# Reading an antibody interface with Tir

The target is the molecular chaperone Tir, or possibly one domain of it: MSENFKKVKAFLQELEYTILQENSDEELFVVEKDDAGITNLIIDCEDPIVIIEGVLFDVKTKTTELFESLLKKNREIIHGAFVLDETGTKVFFRDTLQLENLDLNELEASLNSLELLLSEYATEIIEFSK

The starting Fv, with heavy (HC) and light (LC) chains each numbered sequentially: VH: EVQLQQSGPELVKPGASVKISCKASGYTFTNYKMNWMKQSPEKSLEWIGEIKPKTGATTDNQKFKAKATLTVDKSSSTAYMQLKSLTSEDSAVYYCARRGGEYWGQGTSVTVSS VL: DIVLTQSPASLAVSLGQRATISCRASESLSNPLKSSLQWYQQKPGQPPKVLIYAISYRASGVPARFSGSGSGTDFSLNIHPVEEDDIAMYFCQQFSLSSSTFGGGTKLEIK

Every structure and binding outcome here comes from computation, and none has been measured.

## The heavy-chain loops and light-chain framework

Q: Round 1 tries HC R98F in CDR-H3, where the arginine only grazes Tir's E22. Does so marginal a residue matter?

A: The substitution is expected to hurt badly. F98 finds no stable contact, HC R99 ends up near the like charge of Tir's K9, and HC N31 loses its backbone hydrogen bond with Tir's I19. The arginine may support the loop's shape.

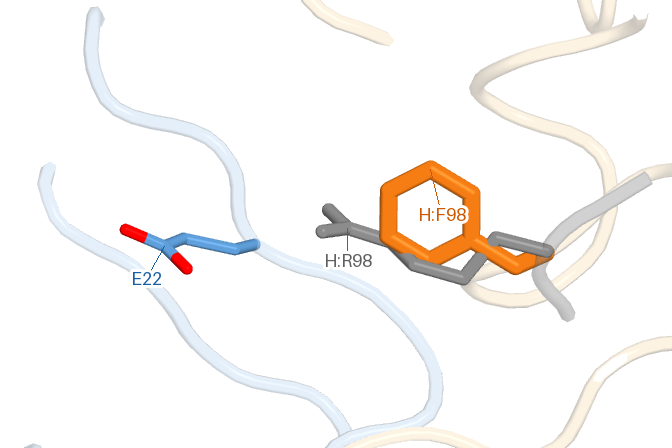
HC R98F near Tir's E22, with the old side chain gray, the new one orange and target residues blue. Throughout, dashed lines are the polar contacts of just the one model drawn; the description keeps to bonds found in a majority of the models.

Q: Round 2 combines HC R99T, LC Y53D and LC S60Q. HC R99 rests on Tir's L20, framework LC Y53 covers Tir's Q21, L28 and V30 and hydrogen-bonds to its N23, and LC S60 bonds to Tir's D25. What happens?

A: The variant underperforms severely in silico. No reliable binding pose emerges, and this round cannot separate the three substitutions.

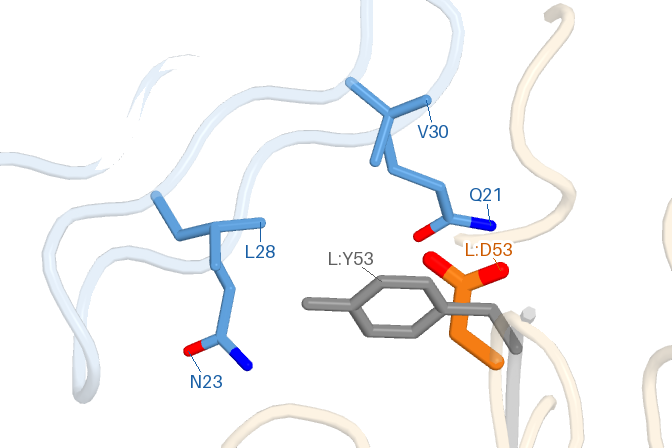
LC Y53D laid onto the earlier pose, beside Tir's Q21, N23, L28 and V30.

Q: Round 3 makes HC Y32H in CDR-H1. The tyrosine hydrogen-bonds to Tir's K9 and E22 and leans on its I19. How does a smaller ring fare?

A: It is expected to help, and becomes the working design. H32 stays against Tir's I19 and bonds to its backbone, while HC R99 gains a salt bridge with Tir's E32. HC N31 loses its hold, but the shorter ring probably seats the loops better overall.

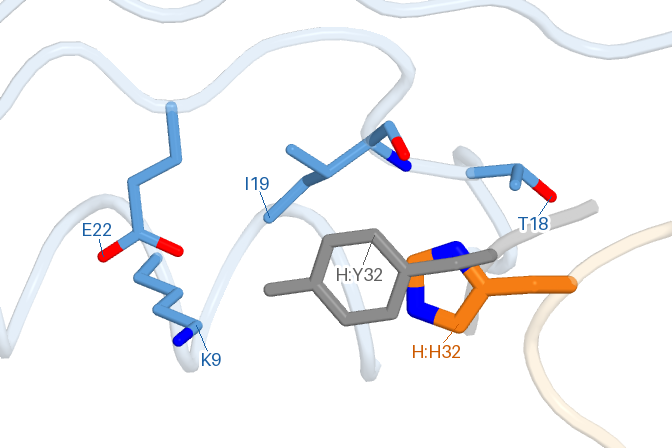
HC Y32H among Tir's K9, T18, I19 and E22.

Q: Round 4 tests LC Y53D alone, replacing the ring over Tir's Q21, L28 and V30. Can aspartate stand in?

A: It is expected to hurt greatly, and again no dependable pose forms. Burying a negative charge against leucine and valine, on an already acidic target, is probably costly. This could suffice to explain round 2.

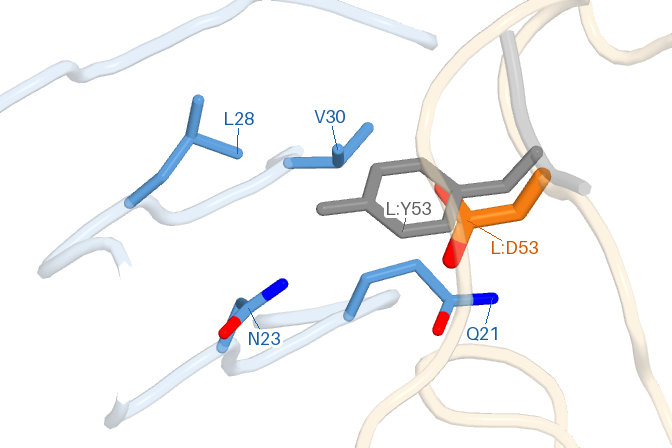
LC Y53D overlaid on the earlier pose, with Tir's Q21, N23, L28 and V30.

## CDR-L1 and other contact loops

Q: Round 5 introduces LC N31F in CDR-L1, where asparagine brushes Tir's V55, L56 and I125. What does an aromatic ring do here?

A: It outperforms in silico and is carried forward. F31 settles against I125 and I126 on a Tir helix, and LC L33 reaches Tir's L114. This greasy surface likely suits a nonpolar side chain better than an amide.

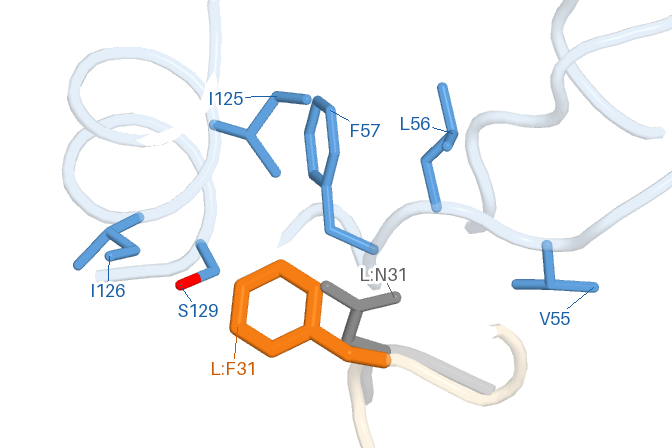
LC N31F beside Tir's V55, L56, F57, I125, I126 and S129.

Q: Round 6 joins HC E102Q, LC P32L and LC Y53V. HC E102 touches Tir's Q21 and bonds to the backbone of its E22. LC P32 meets Tir's V55 and makes a backbone bond to its N40, while LC Y53 covers Tir's Q21, L28 and V30. How do they do together?

A: The set is expected to help, and all three enter the working design. LC L32 pairs its backbone with Tir's L56 and nestles against its L118, A122 and I125. Unlike proline, leucine has a backbone NH to donate. HC Q102 keeps its bond while shedding a negative charge near Tir's E22, and LC V53 retains only Tir's Q21. No single substitution can claim the gain.

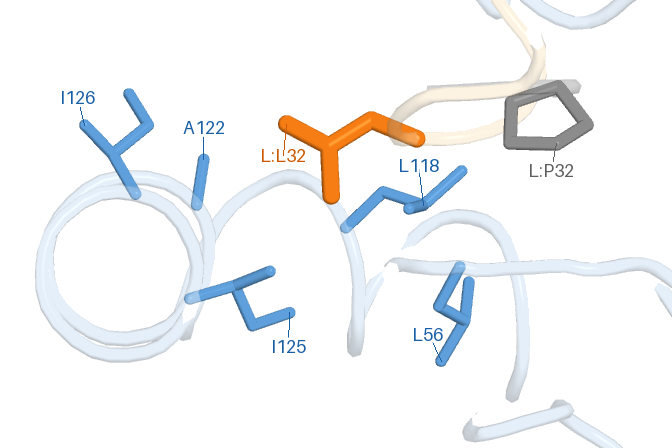
LC P32L, with the old binder laid onto the new pose, near Tir's L56, L118, A122, I125 and I126.

Q: Round 7 tries LC R58Q in CDR-L2, where the arginine has a backbone hydrogen bond to Tir's N23. Does the charge count?

A: The prediction is essentially unchanged, and arginine stays. Q58 makes the same bond, suggesting that the side chain contributes little.

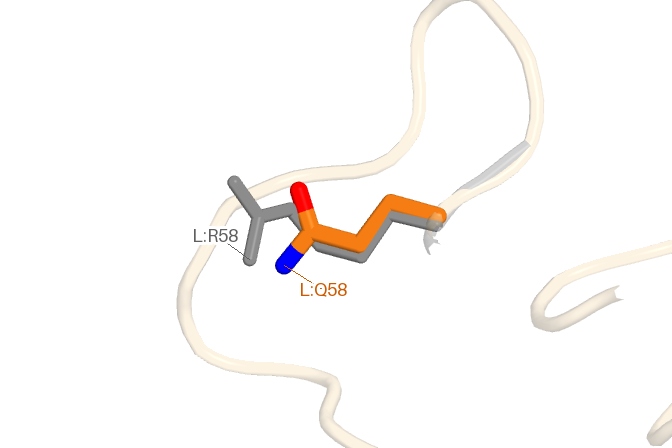
LC R58Q, with no target residue close enough to be drawn.

Q: Round 8 brings HC R99N, LC L32H and LC S36V. HC R99 touches Tir's L20 and pairs with its E32, LC L32 holds Tir's L56 backbone and nearby helix, and LC S36 touches Tir's N40. What follows?

A: A steep drop: the variant underperforms in silico, without a trustworthy pose. Removing the salt bridge or putting polar histidine against the hydrophobic helix could each contribute, but the cause is unresolved.

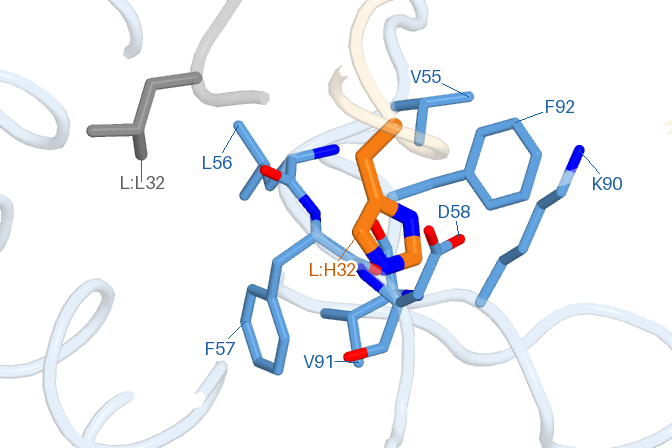
LC L32H placed on the earlier pose, near Tir's V55, L56, F57, D58, K90, V91 and F92.

Q: Round 9 rewrites CDR-L1 with LC L32I, L33W and S35L. LC L32 grips Tir's L56 and the helix, LC L33 sits among Tir's I38, L41, G54 and L114 and pairs backbones with its T39, and LC S35 skims Tir's T39 and N40. How do these nonpolar replacements fare?

A: They are expected to hurt heavily. LC I32 keeps only Tir's L118, LC W33 moves to Tir's I126, and both backbone pairings vanish, although LC L35 gains a backbone bond to Tir's N40. Tryptophan may be too large for the leucine's pocket, but it is not tested alone.

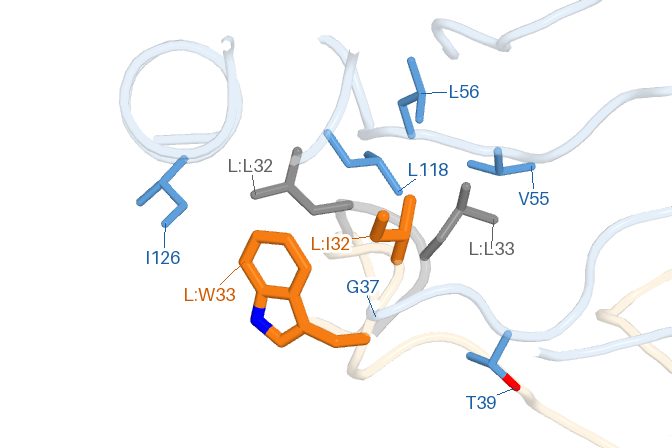
LC L33W and L32I, with the old binder laid onto the new pose, near Tir's G37, T39, V55, L56, L118 and I126.

## The CDR3 loops and LC position 31

Q: Round 10 combines HC N31Q, HC R99N and LC F95Y. HC N31 grazes Tir's Q13 and T18, HC R99 pairs with Tir's E32, and both it and LC F95 touch Tir's L20. What is the net effect?

A: The combination underperforms in silico. HC Q31 gains a backbone bond to Tir's T18 and LC Y95 bonds to Tir's E32, but HC N99 keeps only Tir's L20, and HC H32 leaves Tir's I19. The new neutral bonds may not repay the lost salt bridge.

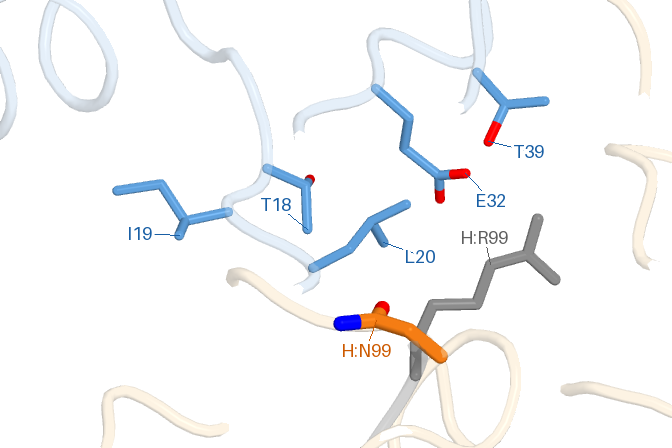
HC R99N near Tir's T18, I19, L20, E32 and T39.

Q: Round 11 tests LC F31I. The ring now touches Tir's F57, I125, I126 and S129. Must it be aromatic?

A: Isoleucine performs about equally in silico, and phenylalanine is kept. I31 makes only glancing contacts, but LC L32 picks up Tir's I126, perhaps compensating.

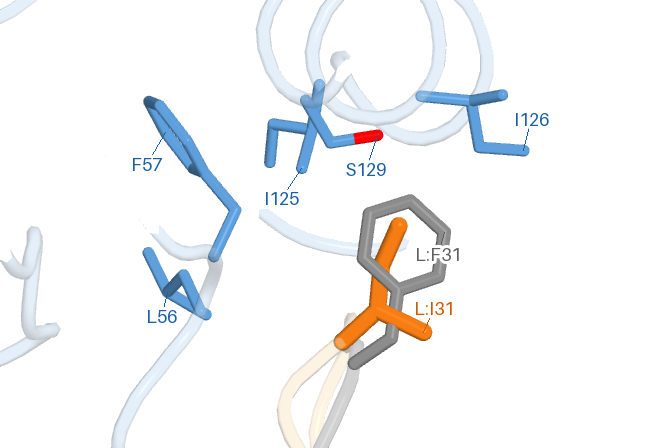
LC F31I beside Tir's L56, F57, I125, I126 and S129.

Q: Round 12 replaces the same ring, on the same patch, with LC F31V. What about a still smaller side chain?

A: Again the prediction holds level, leaving the working design unchanged. V31 touches Tir's S129, LC L32 takes up Tir's I126, and LC S30 pairs backbones with Tir's F57. With leucine next door, nonpolar residues of several sizes seem to serve.

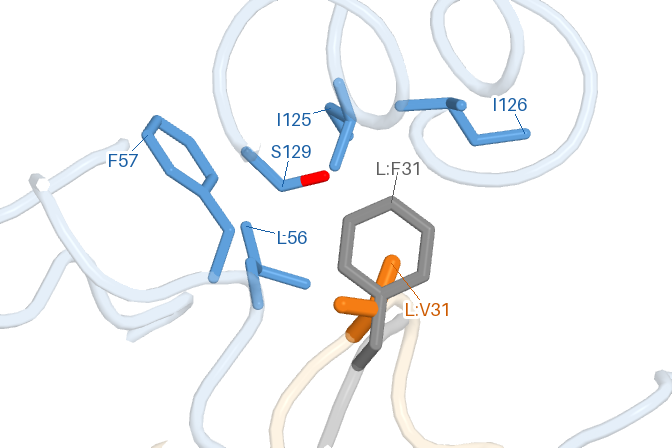
LC F31V beside Tir's L56, F57, I125, I126 and S129.

Q: Round 13 makes HC Q102Y. The glutamine lies against Tir's Q21 and E22 and bonds to the latter's backbone. What does tyrosine bring?

A: An expected large loss. Y102 keeps Tir's Q21 but gives up its E22, and HC H32 detaches from Tir's I19. The rigid ring probably cannot reach the backbone as glutamate and glutamine both do.

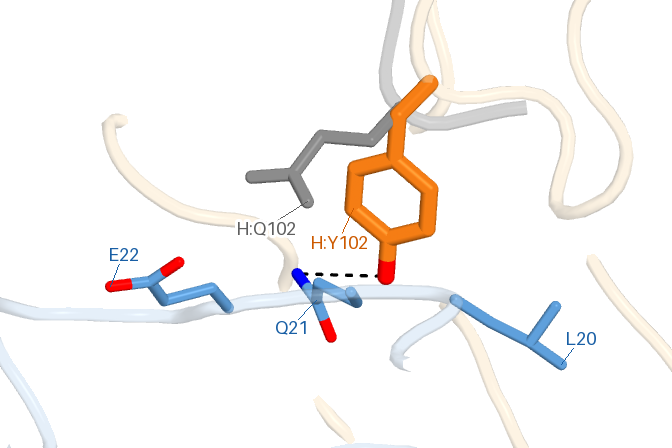
HC Q102Y near Tir's L20, Q21 and E22.

## Around Tir's strands and acidic residues

Q: Round 14 applies HC N31Q, LC K34A and LC A54W. The old residues make only faint contacts, respectively with Tir's Q13 and T18, G37 and T39, and N40 and I42. How does changing them play out?

A: It is expected to hurt a great deal. Yet HC Q31 bonds to Tir's Q13 and T18, LC W54 meets Tir's N40 and V55, and LC A34 still skims Tir's T39. The contacts do not explain this result.

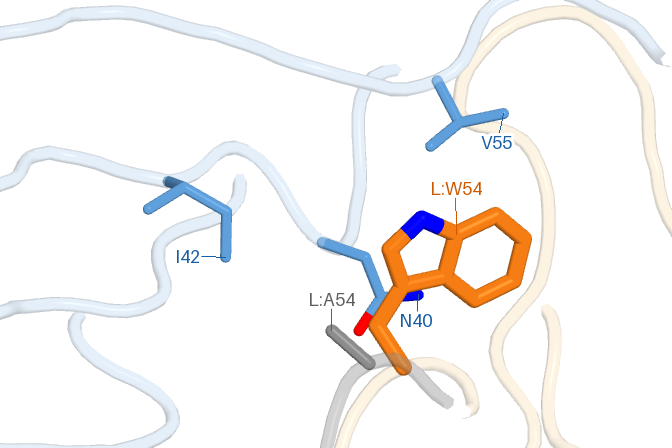
LC A54W beside Tir's N40, I42 and V55.

Q: Round 15 tries HC H32K, LC V53Y and LC L97R. HC H32 touches Tir's I19 and bonds to its backbone, LC V53 meets Tir's Q21, and LC L97 lies over Tir's D34, G37 and T39. How does added positive charge, with the tyrosine restored, fare?

A: The variant underperforms by a wide margin in silico. LC Y53 regains Tir's L28 and V30, but HC K32 loses the backbone bond, and LC R97 bonds to the backbone of Tir's D34 without forming a salt bridge. LC Y57 also loses its bond to Tir's E53. Unpaired charges may be costly, though the blame cannot be divided.

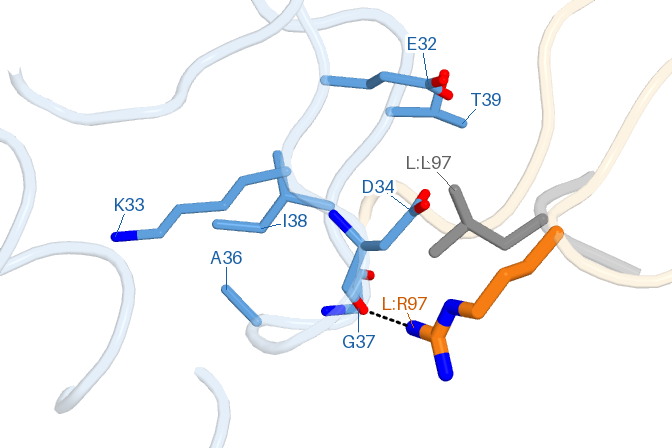
LC L97R near Tir's E32, K33, D34, A36, G37, I38 and T39.

Q: Round 16 makes LC R58I, at the residue with a backbone bond to Tir's N23. Does a nonpolar side chain change anything?

A: It is expected neither to help nor to hurt, so arginine remains. The bond survives, as it does with glutamine, again pointing to the backbone as what matters.

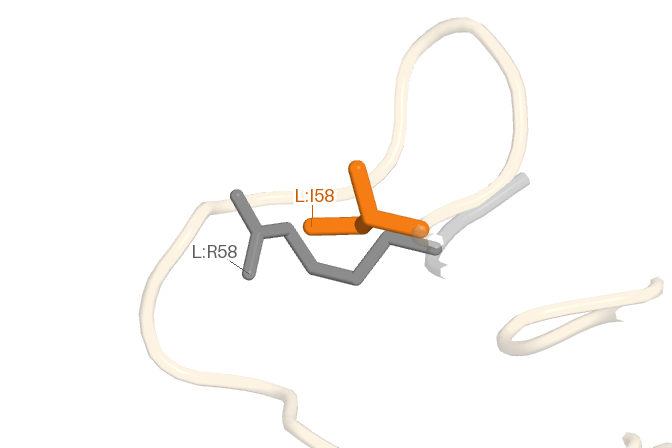
LC R58I, with no target residue near enough to show.

Q: Round 17 tests HC R99Y alone. The arginine touches Tir's L20 and E32 and forms a salt bridge with the latter. Can tyrosine do that job?

A: The swap is expected to hurt sharply. Y99 touches both residues and hydrogen-bonds to Tir's E32, but the charge pairing is gone, as is that of HC K33 with Tir's D34. Positive charge probably matters here, consistent with the threonine and asparagine variants.

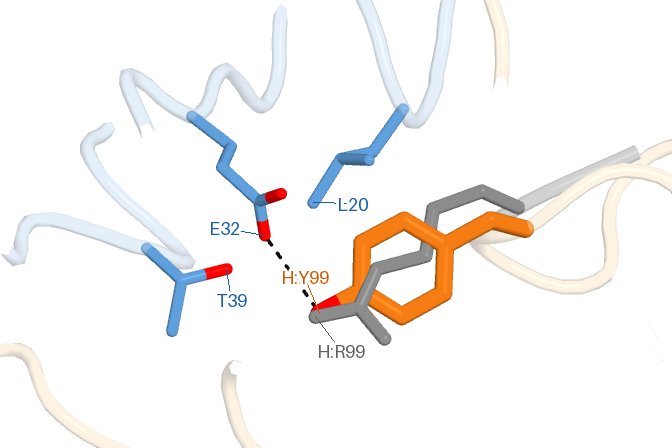
HC R99Y beside Tir's L20, E32 and T39.

## The whole interface

The best design comes from round 6 and carries HC Y32H and E102Q with LC N31F, P32L and Y53V. It far outperforms the start in silico, with a confidently predicted interface.

Its sequence is: VH: EVQLQQSGPELVKPGASVKISCKASGYTFTNHKMNWMKQSPEKSLEWIGEIKPKTGATTDNQKFKAKATLTVDKSSSTAYMQLKSLTSEDSAVYYCARRGGQYWGQGTSVTVSS VL: DIVLTQSPASLAVSLGQRATISCRASESLSFLLKSSLQWYQQKPGQPPKVLIVAISYRASGVPARFSGSGSGTDFSLNIHPVEEDDIAMYFCQQFSLSSSTFGGGTKLEIK

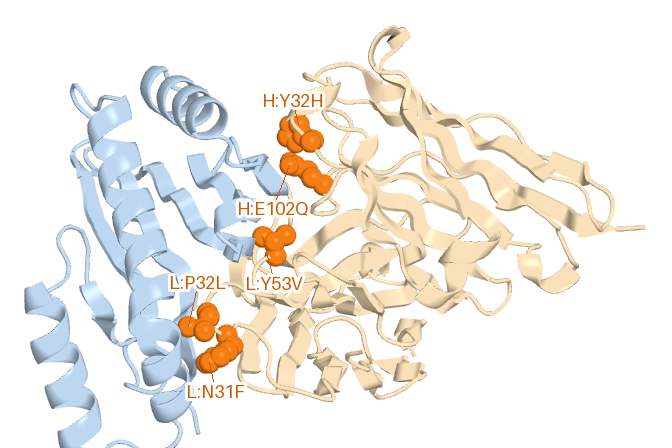
The final complex, with Tir pale blue, the binder pale orange and side chains that differ from the start as orange spheres.

The predictions favor a nonpolar CDR-L1 against Tir's hydrophobic helices and neighboring strands. Leucines at LC 32 and 33 fit there while pairing backbones with Tir's L56 and T39, and LC 31 accepts phenylalanine, isoleucine or valine. Tir's acidic E32 and D34 are best met by positive partners: HC R99, K33 and K52. Along the strand from Tir's I19 to E22, the models prefer histidine at HC 32 and a flexible polar residue such as glutamine at HC 102, each bonding to the target's backbone. LC 58 is permissive.

The predictions disfavor aspartate at LC 53, phenylalanine at HC 98, tyrosine at HC 99 or 102, and combinations that disturb CDR-L1's backbone pairing. They also caution against adding bulk or positive charge merely because there seems to be room or an acid nearby.